# An antibody Fv against a bacterial ABM domain-containing protein

Target, a bacterial ABM domain-containing protein: MFGRVGIIKHTGDTDEILKILRSKEDLFQSADGLISVTYIKISDSEFLGLSQWETKQDMENAASLVQEIMSNFMDKIAEPPMFKEGEIGYQFKK

Starting Fv: VH: QVQLVQSGAEVKKPGSSVKVSCKASGGIFWLYSISWVRQAPGQGLEWMGGIIPFFGITNYAQKFQGRVTITADESSAYMELSSLRSEDTAVYYCATDPLKSSTPGLEYWGQGTLVTVSS VL: DIQMTQSPSTLSASVGDRVTITCRASQNKTRYRAWYQQKPGKAPNLLIYKTSTLHTGVPSRFSGSGSGTEFTLTISSLQPDDLATYYCQQYYGIVTFGQGTKVEVK

In silico complex, binder last:
């Protein structure tokens, strides 16, 4: 399993961006090998996204879907997002 | 609007490498996806690979895996093809799609760079 | 990688004819499909994306359709400016082009 985290700073409103992201579930459903996506509101102008994938290649193959999702906010992105990725070392679900 | 200007034509010997550059003007390159597409004389279009600097993602066509390296900086993208053969003689295009577009497709194309591989 | 089979390879038609070009993918990866026009000595131009949406500035005589593994480009009334080679494309992680269809005047 492979994970990717991004921190997005923007000039918009995080609650409105999250509402739009919820409206794009069809795109998430169409991403082969996507296990989960989690968004954390950090502030009105910043949020974190965490995605989990069966493989790194599955994540890279989904770049076009991520582009389509992000196109709804590209004019609001204040700076290049910080992205980190790696193998998932441990996950616990209760 | 982005305009793409590619480096000039090159003549190479078999077994060598070539690096073609693609410089953007009129935009910030991290806001684009960049693809490299080649066309041998009288032949069709062949996608080699692409990079999305905003996401830090690079993909290659299986045919070129291990021979092609695609990189980018803020204003330019680069494609390096190693172990050249005569069948690598082609026009090499860079092409881009703005990330703000909801339409993944190769909207802007460079003028092409002829690479000739001859002994 | 997905294989794309485009037909016909060459098409001879008269001005005013309806022209249909078909593309078939080896797998049903239907997320992003596009059509390109290329005139001799020039880079390709995007005509259609997402299977059926015309790119800005493309004449309305061009249309795209399709589902599953098959999609088509149609020119409702061929014009002299439409004499070119046409390529289909499918994109999921990687881009795959069809082999091209050269449209010629009878």
């Amino acid at each position: 399993m492979f994970g990717r985290v991004g921190i997005i700073k923007h000039t918009g409103d995080t609650d409105e961006i999250l509402k739009i992201l919820r409206s794009k579930e069809d795109l998430f459903q169409s991403a082969d090998g996507l296990i989960s996506v989690t968004y954390i509101k950090i502030s009105d102008s910043e949020f974190l996204g965490l995605s989990q994938w069966e493989t790194k290649q599955d994540m890279e193959n989904a770049a076009s879907l991520v582009q389509e999702i992000m196109s709804n906010f590209m004019d609001k992105i204040a700076e290049p997002p910080m992205f980190k990725e790696g193998e998932i070392g441990y996950q616990f679900k209760k | 609007q982005v305009q793409l200007v590619q480096s000039g034509a090159e003549v190479k010997k078999p077994g060598s490498s070539v690096k073609v550059s693609c410089k953007a003007s009129g935009g910030i390159f991290w806001l684009y996806s960049i693809s490299w597409v080649r066309q041998a004389p009288g032949q069709g279009l062949e996608w080699m690979g692409g990079i999305i600097p905003f996401f830090g993602i690079t993909n290659y066509a299986q045919k070129f895996q291990g021979r092609v390296t695609i990189t980018a900086d803020e204003s330019s993208a680069y494609m390096e093809l190693s172990s050249l053969r005569s069948e690598d003689t082609a026009v090499y295009y860079c092409a881009t799609d703005p990330l703000k577009s909801s339409t993944p497709g190769l909207e802007y194309w460079g003028q092409g760079t002829l690479v000739t591989v001859s002994s | 990688d997905i294989q794309m089979t485009q037909s016909p390879s060459t098409l001879s038609a008269s001005v005013g004819d309806r022209v249909t070009i078909t593309c078939r993918a080896s797998q049903n990866k239907t997320r992003y499909r596009a059509w390109y026009q290329q005139k001799p000595g020039k880079a390709p131009n995007l005509l259609i994306y997402k299977t059926s949406t015309l790119h800005t500035g493309v004449p309305s005589r061009f249309s795209g359709s399709g589902s599953g593994t098959e999609f088509t480009l149609t020119i409702s009334s061929l014009q002299p400016d439409d004499l070119a080679t046409y390529y289909c494309q499918q994109y999921y992680g990687i881009v795959t082009f069809g082999q091209g269809t050269k449209v010629e005047v009878k």

Numbering runs sequentially along each chain, not by an antibody scheme. Binder residues carry VH or VL, and unprefixed residues are the target's. All structures and outcomes were computed, with nothing measured in a lab.

The site centered on a target helix carrying S64, Q67 and E68, met by CDR-H3 and the VL loops. On one side, VH F54 and VH F55 of CDR-H2 covered a hydrophobic patch of V66, M70, M74, I77, P81 and F83, while VH W30 rested on E79 and P80. On the other, VL K29 and VL Y92 reached the loop at D32. Each trial made swaps in the incumbent, the best design so far.

## The central helix and the hydrophobic patch

Taken as a pair, VH T58A + VL Y91H appeared to disfavor predicted binding. VH position 58 still grazed E60, and the histidine in CDR-L3 lay against S64 as the tyrosine had. Other residues lost packing on A63, S64 and L65 while CDR-H1 gained some, but the swapped residues' own contacts did not explain the result.

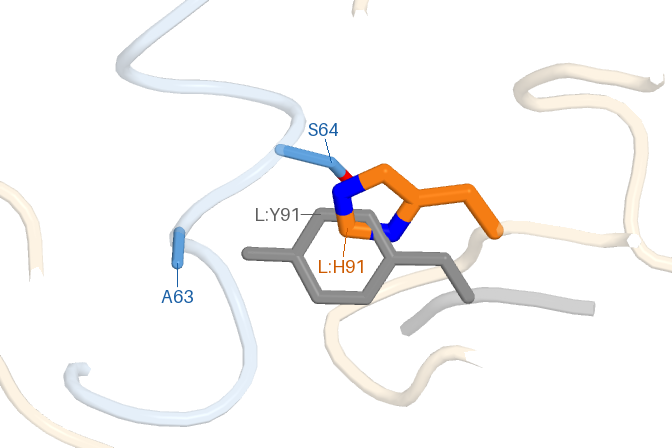
VL Y91H near A63 and S64, with the old side chain gray, the new one orange and target residues blue. These views use one predicted model apiece and draw its polar contacts as dashes; the discussion ignores those that don't recur across predictions.

The likely effect of VH I57L + VH P104V was that predicted binding became neither stronger nor weaker. The leucine in CDR-H2 kept A63 but left E60, and the valine in CDR-H3 traded Q67 for E68. VH S102 gained a hydrogen bond to Q67 while VL K50 lost its salt bridge to E68. These changes may have canceled out, and the incumbent stayed.

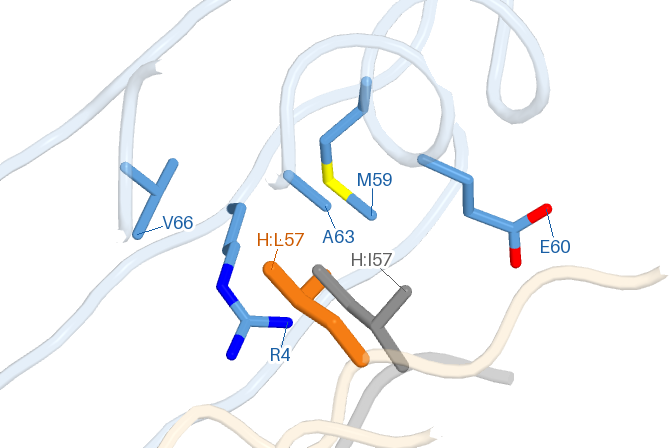
VH I57L with E60, A63 and V66.

With VH F54T + VL G93Q, predicted binding came out weaker than the incumbent's. The phenylalanine had covered M70, M74, I77 and P81, whereas threonine reached only P81. In CDR-L3, glutamine rested on N61 without the backbone hydrogen bond that glycine had made. A small polar residue probably suited the greasy patch poorly, though either swap could have hurt.

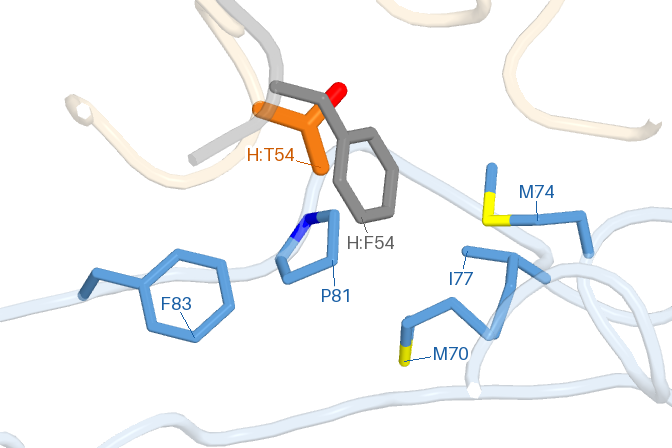
VH F54T with M70, M74, I77 and P81.

## The flanks of the site

The model suggested that VH L99Q + VL R31T lowered the expected affinity. The CDR-H3 leucine had pressed against Q67 and M74, but glutamine only brushed Q67 and S71. In CDR-L1, threonine lost the arginine's faint contact with S30 and L65. Losing nonpolar cover on M74 was one plausible cost, and VH D97 also lost its hydrogen bond to Q67.

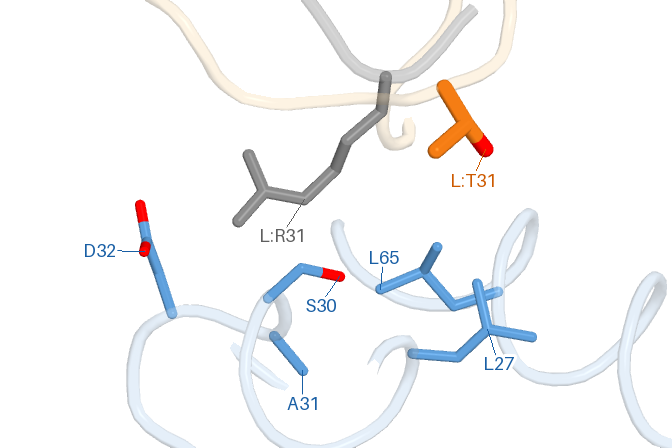
VL R31T with S30, D32 and L65.

The VH W30R + VL Y91N variant was predicted to bind worse. Arginine gave up the tryptophan's seat on E79 and P80, and asparagine only skimmed S64. VH F55 also lost its backbone hydrogen bond to R4. Both swaps removed broad aromatic faces, which may have supplied packing that the polar replacements could not.

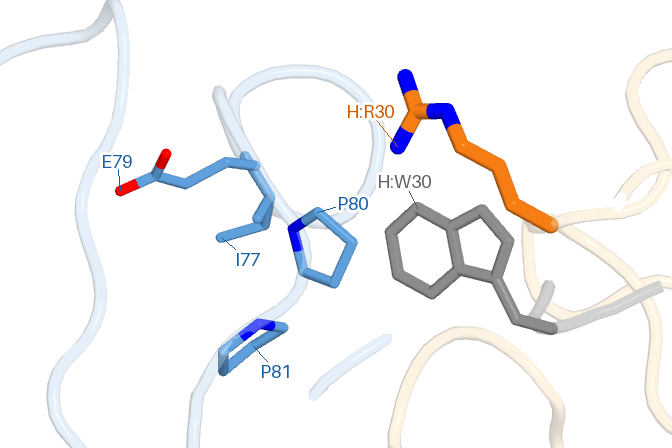
VH W30R with I77, E79 and P80.

Taken together, VH W30Y + VL Y92L appeared to weaken modelled binding. Tyrosine found no stable contact in place of the tryptophan, hinting that an aromatic ring alone was not enough. VL Y92 had hydrogen-bonded to the D32 backbone and lain against D32, N61, A62 and L65. Leucine, shorter and without a hydroxyl, made only glancing contacts.

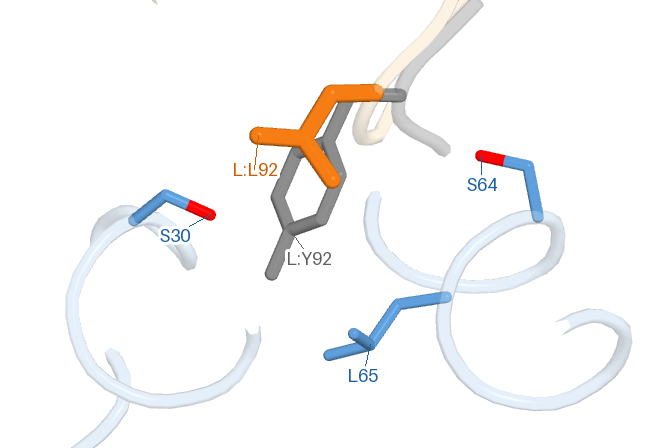
VL Y92L with S30, S64 and L65, the old binder laid onto the new pose.

VH S33R + VH F54W was predicted to make binding neither stronger nor weaker. The CDR-H1 serine had scarcely reached Q67, while the longer arginine hydrogen-bonded to both S64 and Q67. Tryptophan kept M70 but exchanged M74, I77 and P81 for V66 and Q67. The new bonds may have offset the lost coverage, and neither swap was kept.

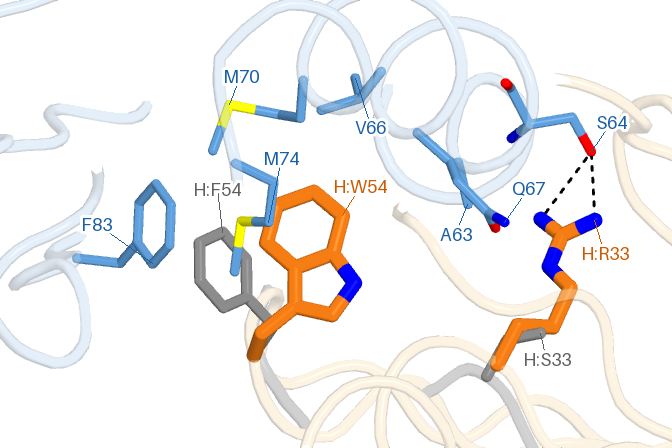
VH S33R + VH F54W with S64, V66, Q67 and M70.

With VL Y32T + VL Y92E, computed binding fell below the incumbent's. VL Y32 had lain along S64, L65 and E68 and hydrogen-bonded to E68, and threonine kept none of this. Glutamate lost the bond to the D32 backbone, and its charge may have been unwelcome near that aspartate. The salt bridge from VL K50 to E68 went too.

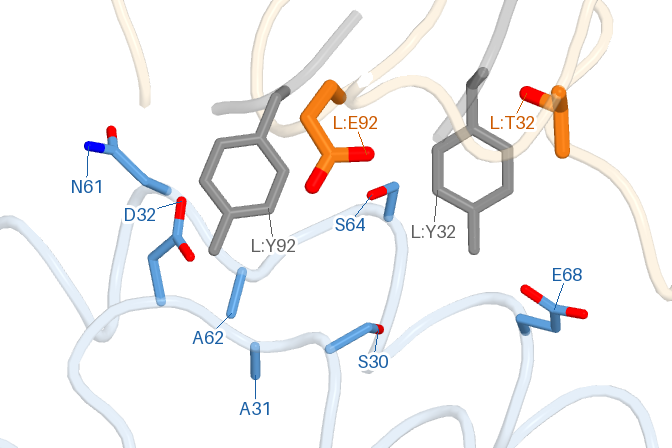
VL Y32T + VL Y92E with D32, N61, S64 and E68.

## Q67 and its surroundings

The model suggested that VH G56E + VH P104L raised the expected affinity, and this variant became the incumbent. The CDR-H2 glycine had only grazed R4, whereas glutamate made a backbone hydrogen bond to it and leaned on F83. Leucine covered Q67 and E68, where proline had covered S64 and Q67. VH S102 and VL Y91 gained hydrogen bonds to Q67, although VL Y32 lost much of its hold. A better fit around Q67 may have helped, but neither swap was tested alone.

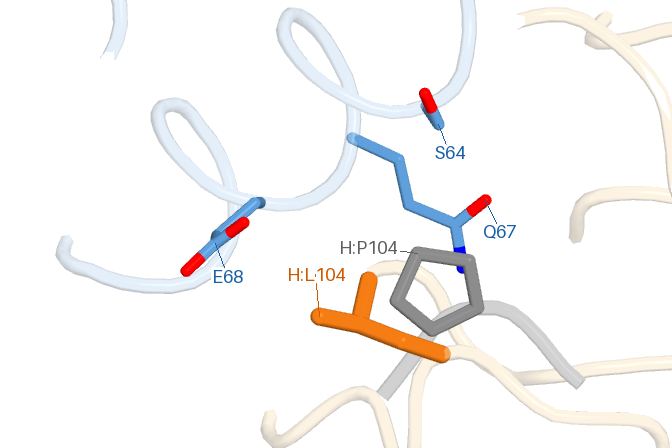
VH P104L with S64, Q67 and E68.

The VH S33A + VH F54M variant was expected to bind about as well as the new incumbent, and was not adopted. Alanine brushed Q67 just as serine had. Methionine kept M74 and P81 while losing I77, suggesting that a flexible nonpolar chain could do much of the ring's work.

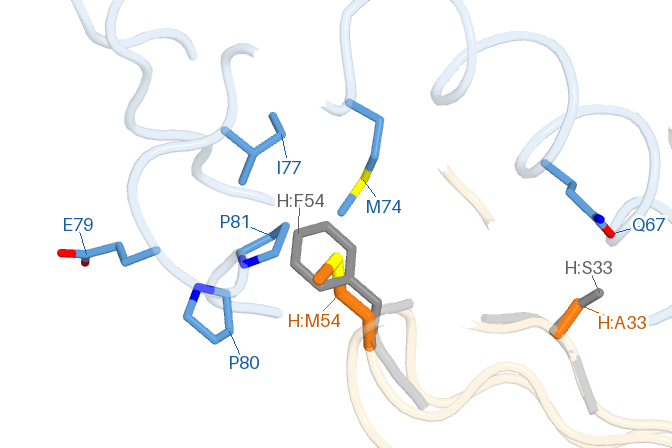
VH S33A + VH F54M with Q67, M74, I77 and P81.

As a pair, VH I52L + VL R31K appeared to favor predicted binding, and both were carried forward. The CDR-H2 isoleucine had only skimmed A63 and Q67, but leucine, which branches farther from the backbone, settled against Q67. VL R31 had by now formed salt bridges with D26 and E68, and lysine kept only the one to D26. VL Y92 also gained packing on N61, so closer packing may have outweighed the lost bridge.

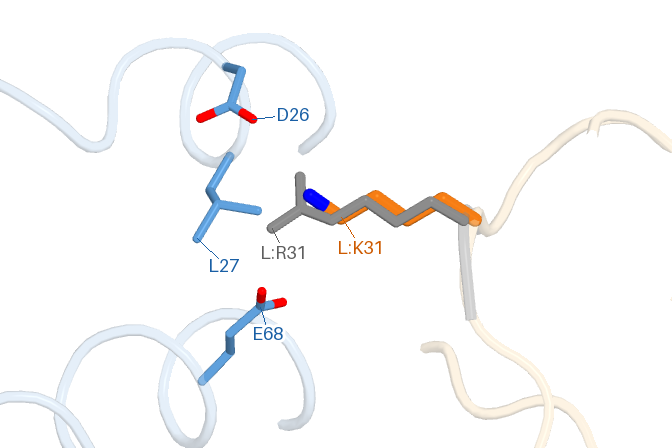
VL R31K with D26, L27 and E68.

## The surface around M74 and D75

The predicted effect of VH W30R + VH K100E was to weaken binding. Arginine again failed to replace the tryptophan's packing, just grazing P80. In CDR-H3, lysine had rested on D75. Glutamate touched both M74 and D75 but brought like charges together, so lost packing, repulsion or both could have been responsible.

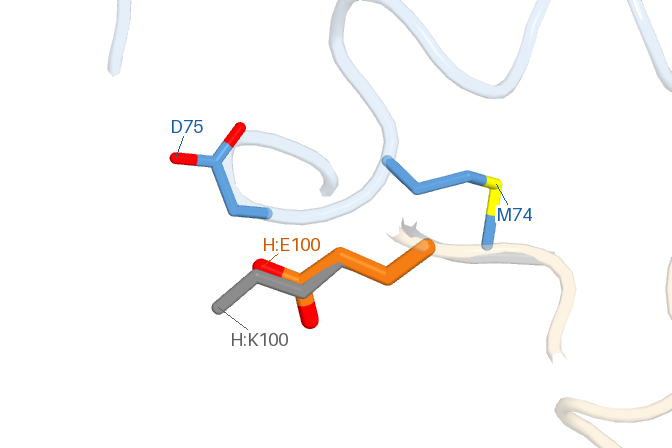
VH K100E with M74 and D75.

With VH L52S + VH F54Y, predicted binding came out far weaker than the incumbent's. Serine lost the leucine's contact with Q67, and VL Y91 lost its hydrogen bond to that residue. Tyrosine kept M74 and P81 and added P80, but left M70 and I77. A gap beside Q67 and a hydroxyl on the nonpolar patch were both plausible causes.

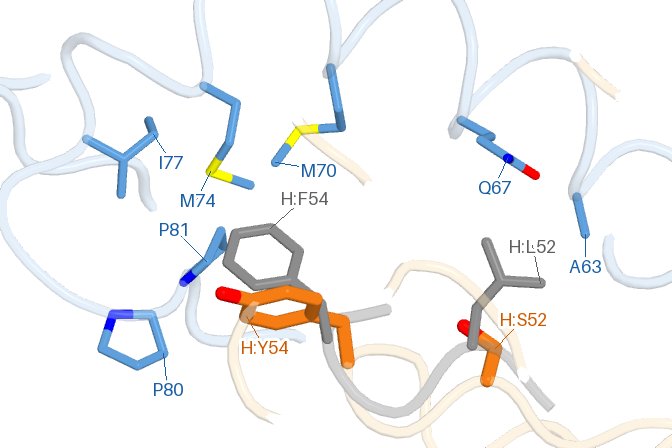
VH L52S + VH F54Y with Q67, M70, M74 and P81.

The model suggested that VH F54M + VH K100E left the expected affinity where it was, so the incumbent stood. Methionine held M74 and P81 without M70 or I77, and glutamate again sat close to D75. Neither those lost contacts nor the like charge seemed decisive here, which cast more suspicion on VH W30R and VH L52S in the preceding trials.

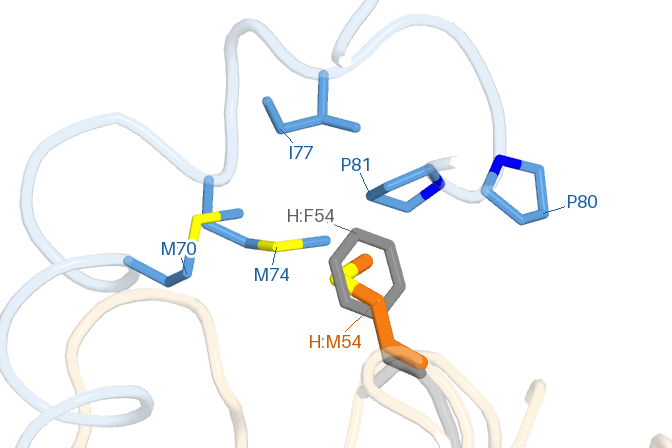
VH F54M with M70, M74, I77 and P81.

## CDR-H2 and CDR-H3 along the helix

The VH N59H + VH L104A variant was predicted to bind far worse. Histidine lay against E60 and A63 but lacked the asparagine's hydrogen bond to the E60 backbone. Alanine lost the leucine's packing on Q67 and E68, presumably because it was too short. The trial could not separate these losses.

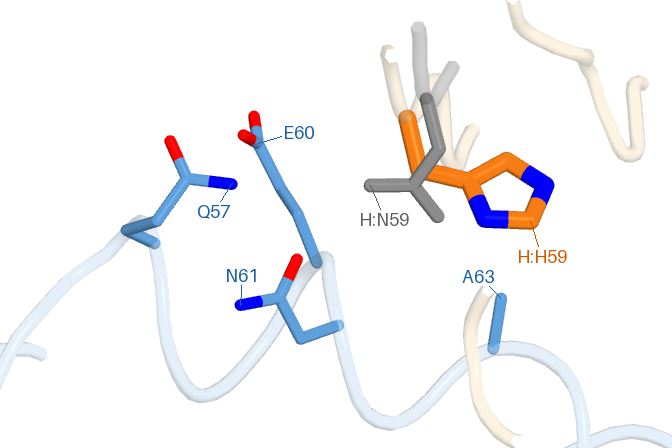
VH N59H with Q57, E60 and A63.

Together, VH K100E + VH L106F appeared to disfavor modelled binding. Glutamate stayed on D75, and neither residue at VH position 106 made lasting target contact. Elsewhere, hydrogen bonds to E60 and S64 disappeared. Since VH K100E had been tolerated once, the bulkier phenylalanine may have acted indirectly, but the direct contacts left the cause open.

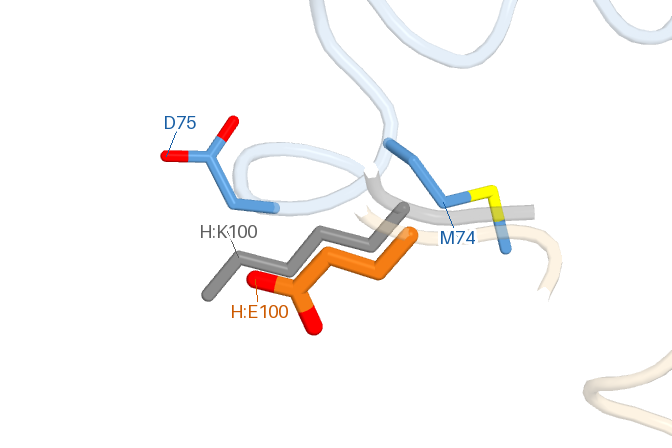
VH K100E beside M74 and D75.

The likely effect of VH F55L + VH D97Y was that predicted binding became much weaker. Leucine kept V66 and the backbone bond to R4 but traded M70 for F83. Tyrosine hydrogen-bonded to Q67 as aspartate had and also pressed against it, while VH S102 lost its hold there. Crowding at Q67 or poorer cover of M70 could have been the cost.

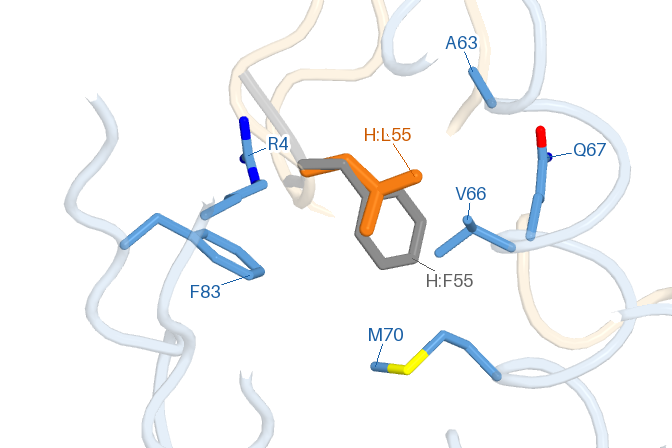
VH F55L with R4, V66, M70 and F83.

With VH L52N + VH L104P, computed binding came out far below the incumbent's. Asparagine lost the leucine's contact with Q67, and the restored proline sat on S64 instead of Q67 and E68. VH N59 also let go of E60. Once more, a large drop accompanied the removal of leucine from around Q67.

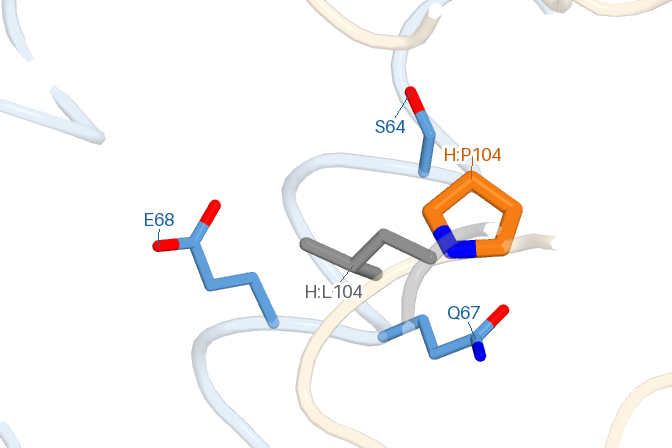
VH L104P with S64, Q67 and E68.

## The interface as a whole

The best design was VH I52L + VH G56E + VH P104L + VL R31K. It was predicted to bind far better than the start, with moderate confidence in the modelled interface.

Final Fv: VH: QVQLVQSGAEVKKPGSSVKVSCKASGGIFWLYSISWVRQAPGQGLEWMGGILPFFEITNYAQKFQGRVTITADESSAYMELSSLRSEDTAVYYCATDPLKSSTLGLEYWGQGTLVTVSS VL: DIQMTQSPSTLSASVGDRVTITCRASQNKTKYRAWYQQKPGKAPNLLIYKTSTLHTGVPSRFSGSGSGTEFTLTISSLQPDDLATYYCQQYYGIVTFGQGTKVEVK

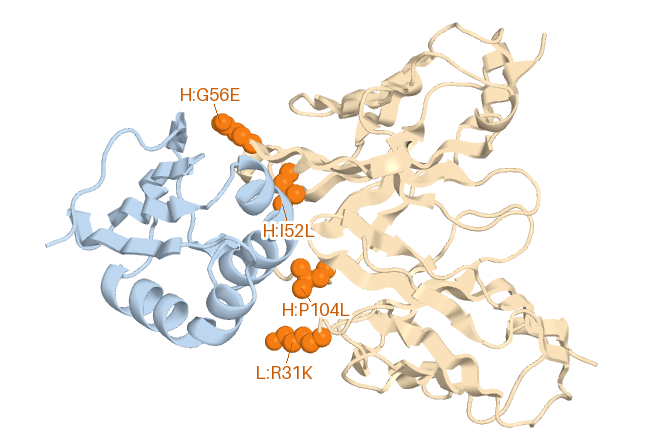
The final complex, with the target pale blue, the binder pale orange and side chains that differ from the start as orange spheres.

Because swaps came in pairs, preferences at single positions are inferences. At the center, the predictions favored enclosing Q67 with leucines at VH positions 52 and 104 and hydrogen bonds from VH D97, VH S102 and VL Y91. Over the hydrophobic patch they favored large nonpolar side chains: VH F55, phenylalanine or methionine at VH position 54, and VH W30 on the adjoining loop. Around the edges they favored VH N59 on the E60 backbone, VL Y92 on the D32 backbone, VL G93 against N61, and VL K29 and VL K31 opposite the acidic D32 and D26.

The predictions disfavored variants that made either central leucine small or polar, put a bulky ring at VH position 97 or 106, or replaced VH W30, VL Y91 or VL Y92. An acid beside D75 was tolerated once but was never part of a predicted gain.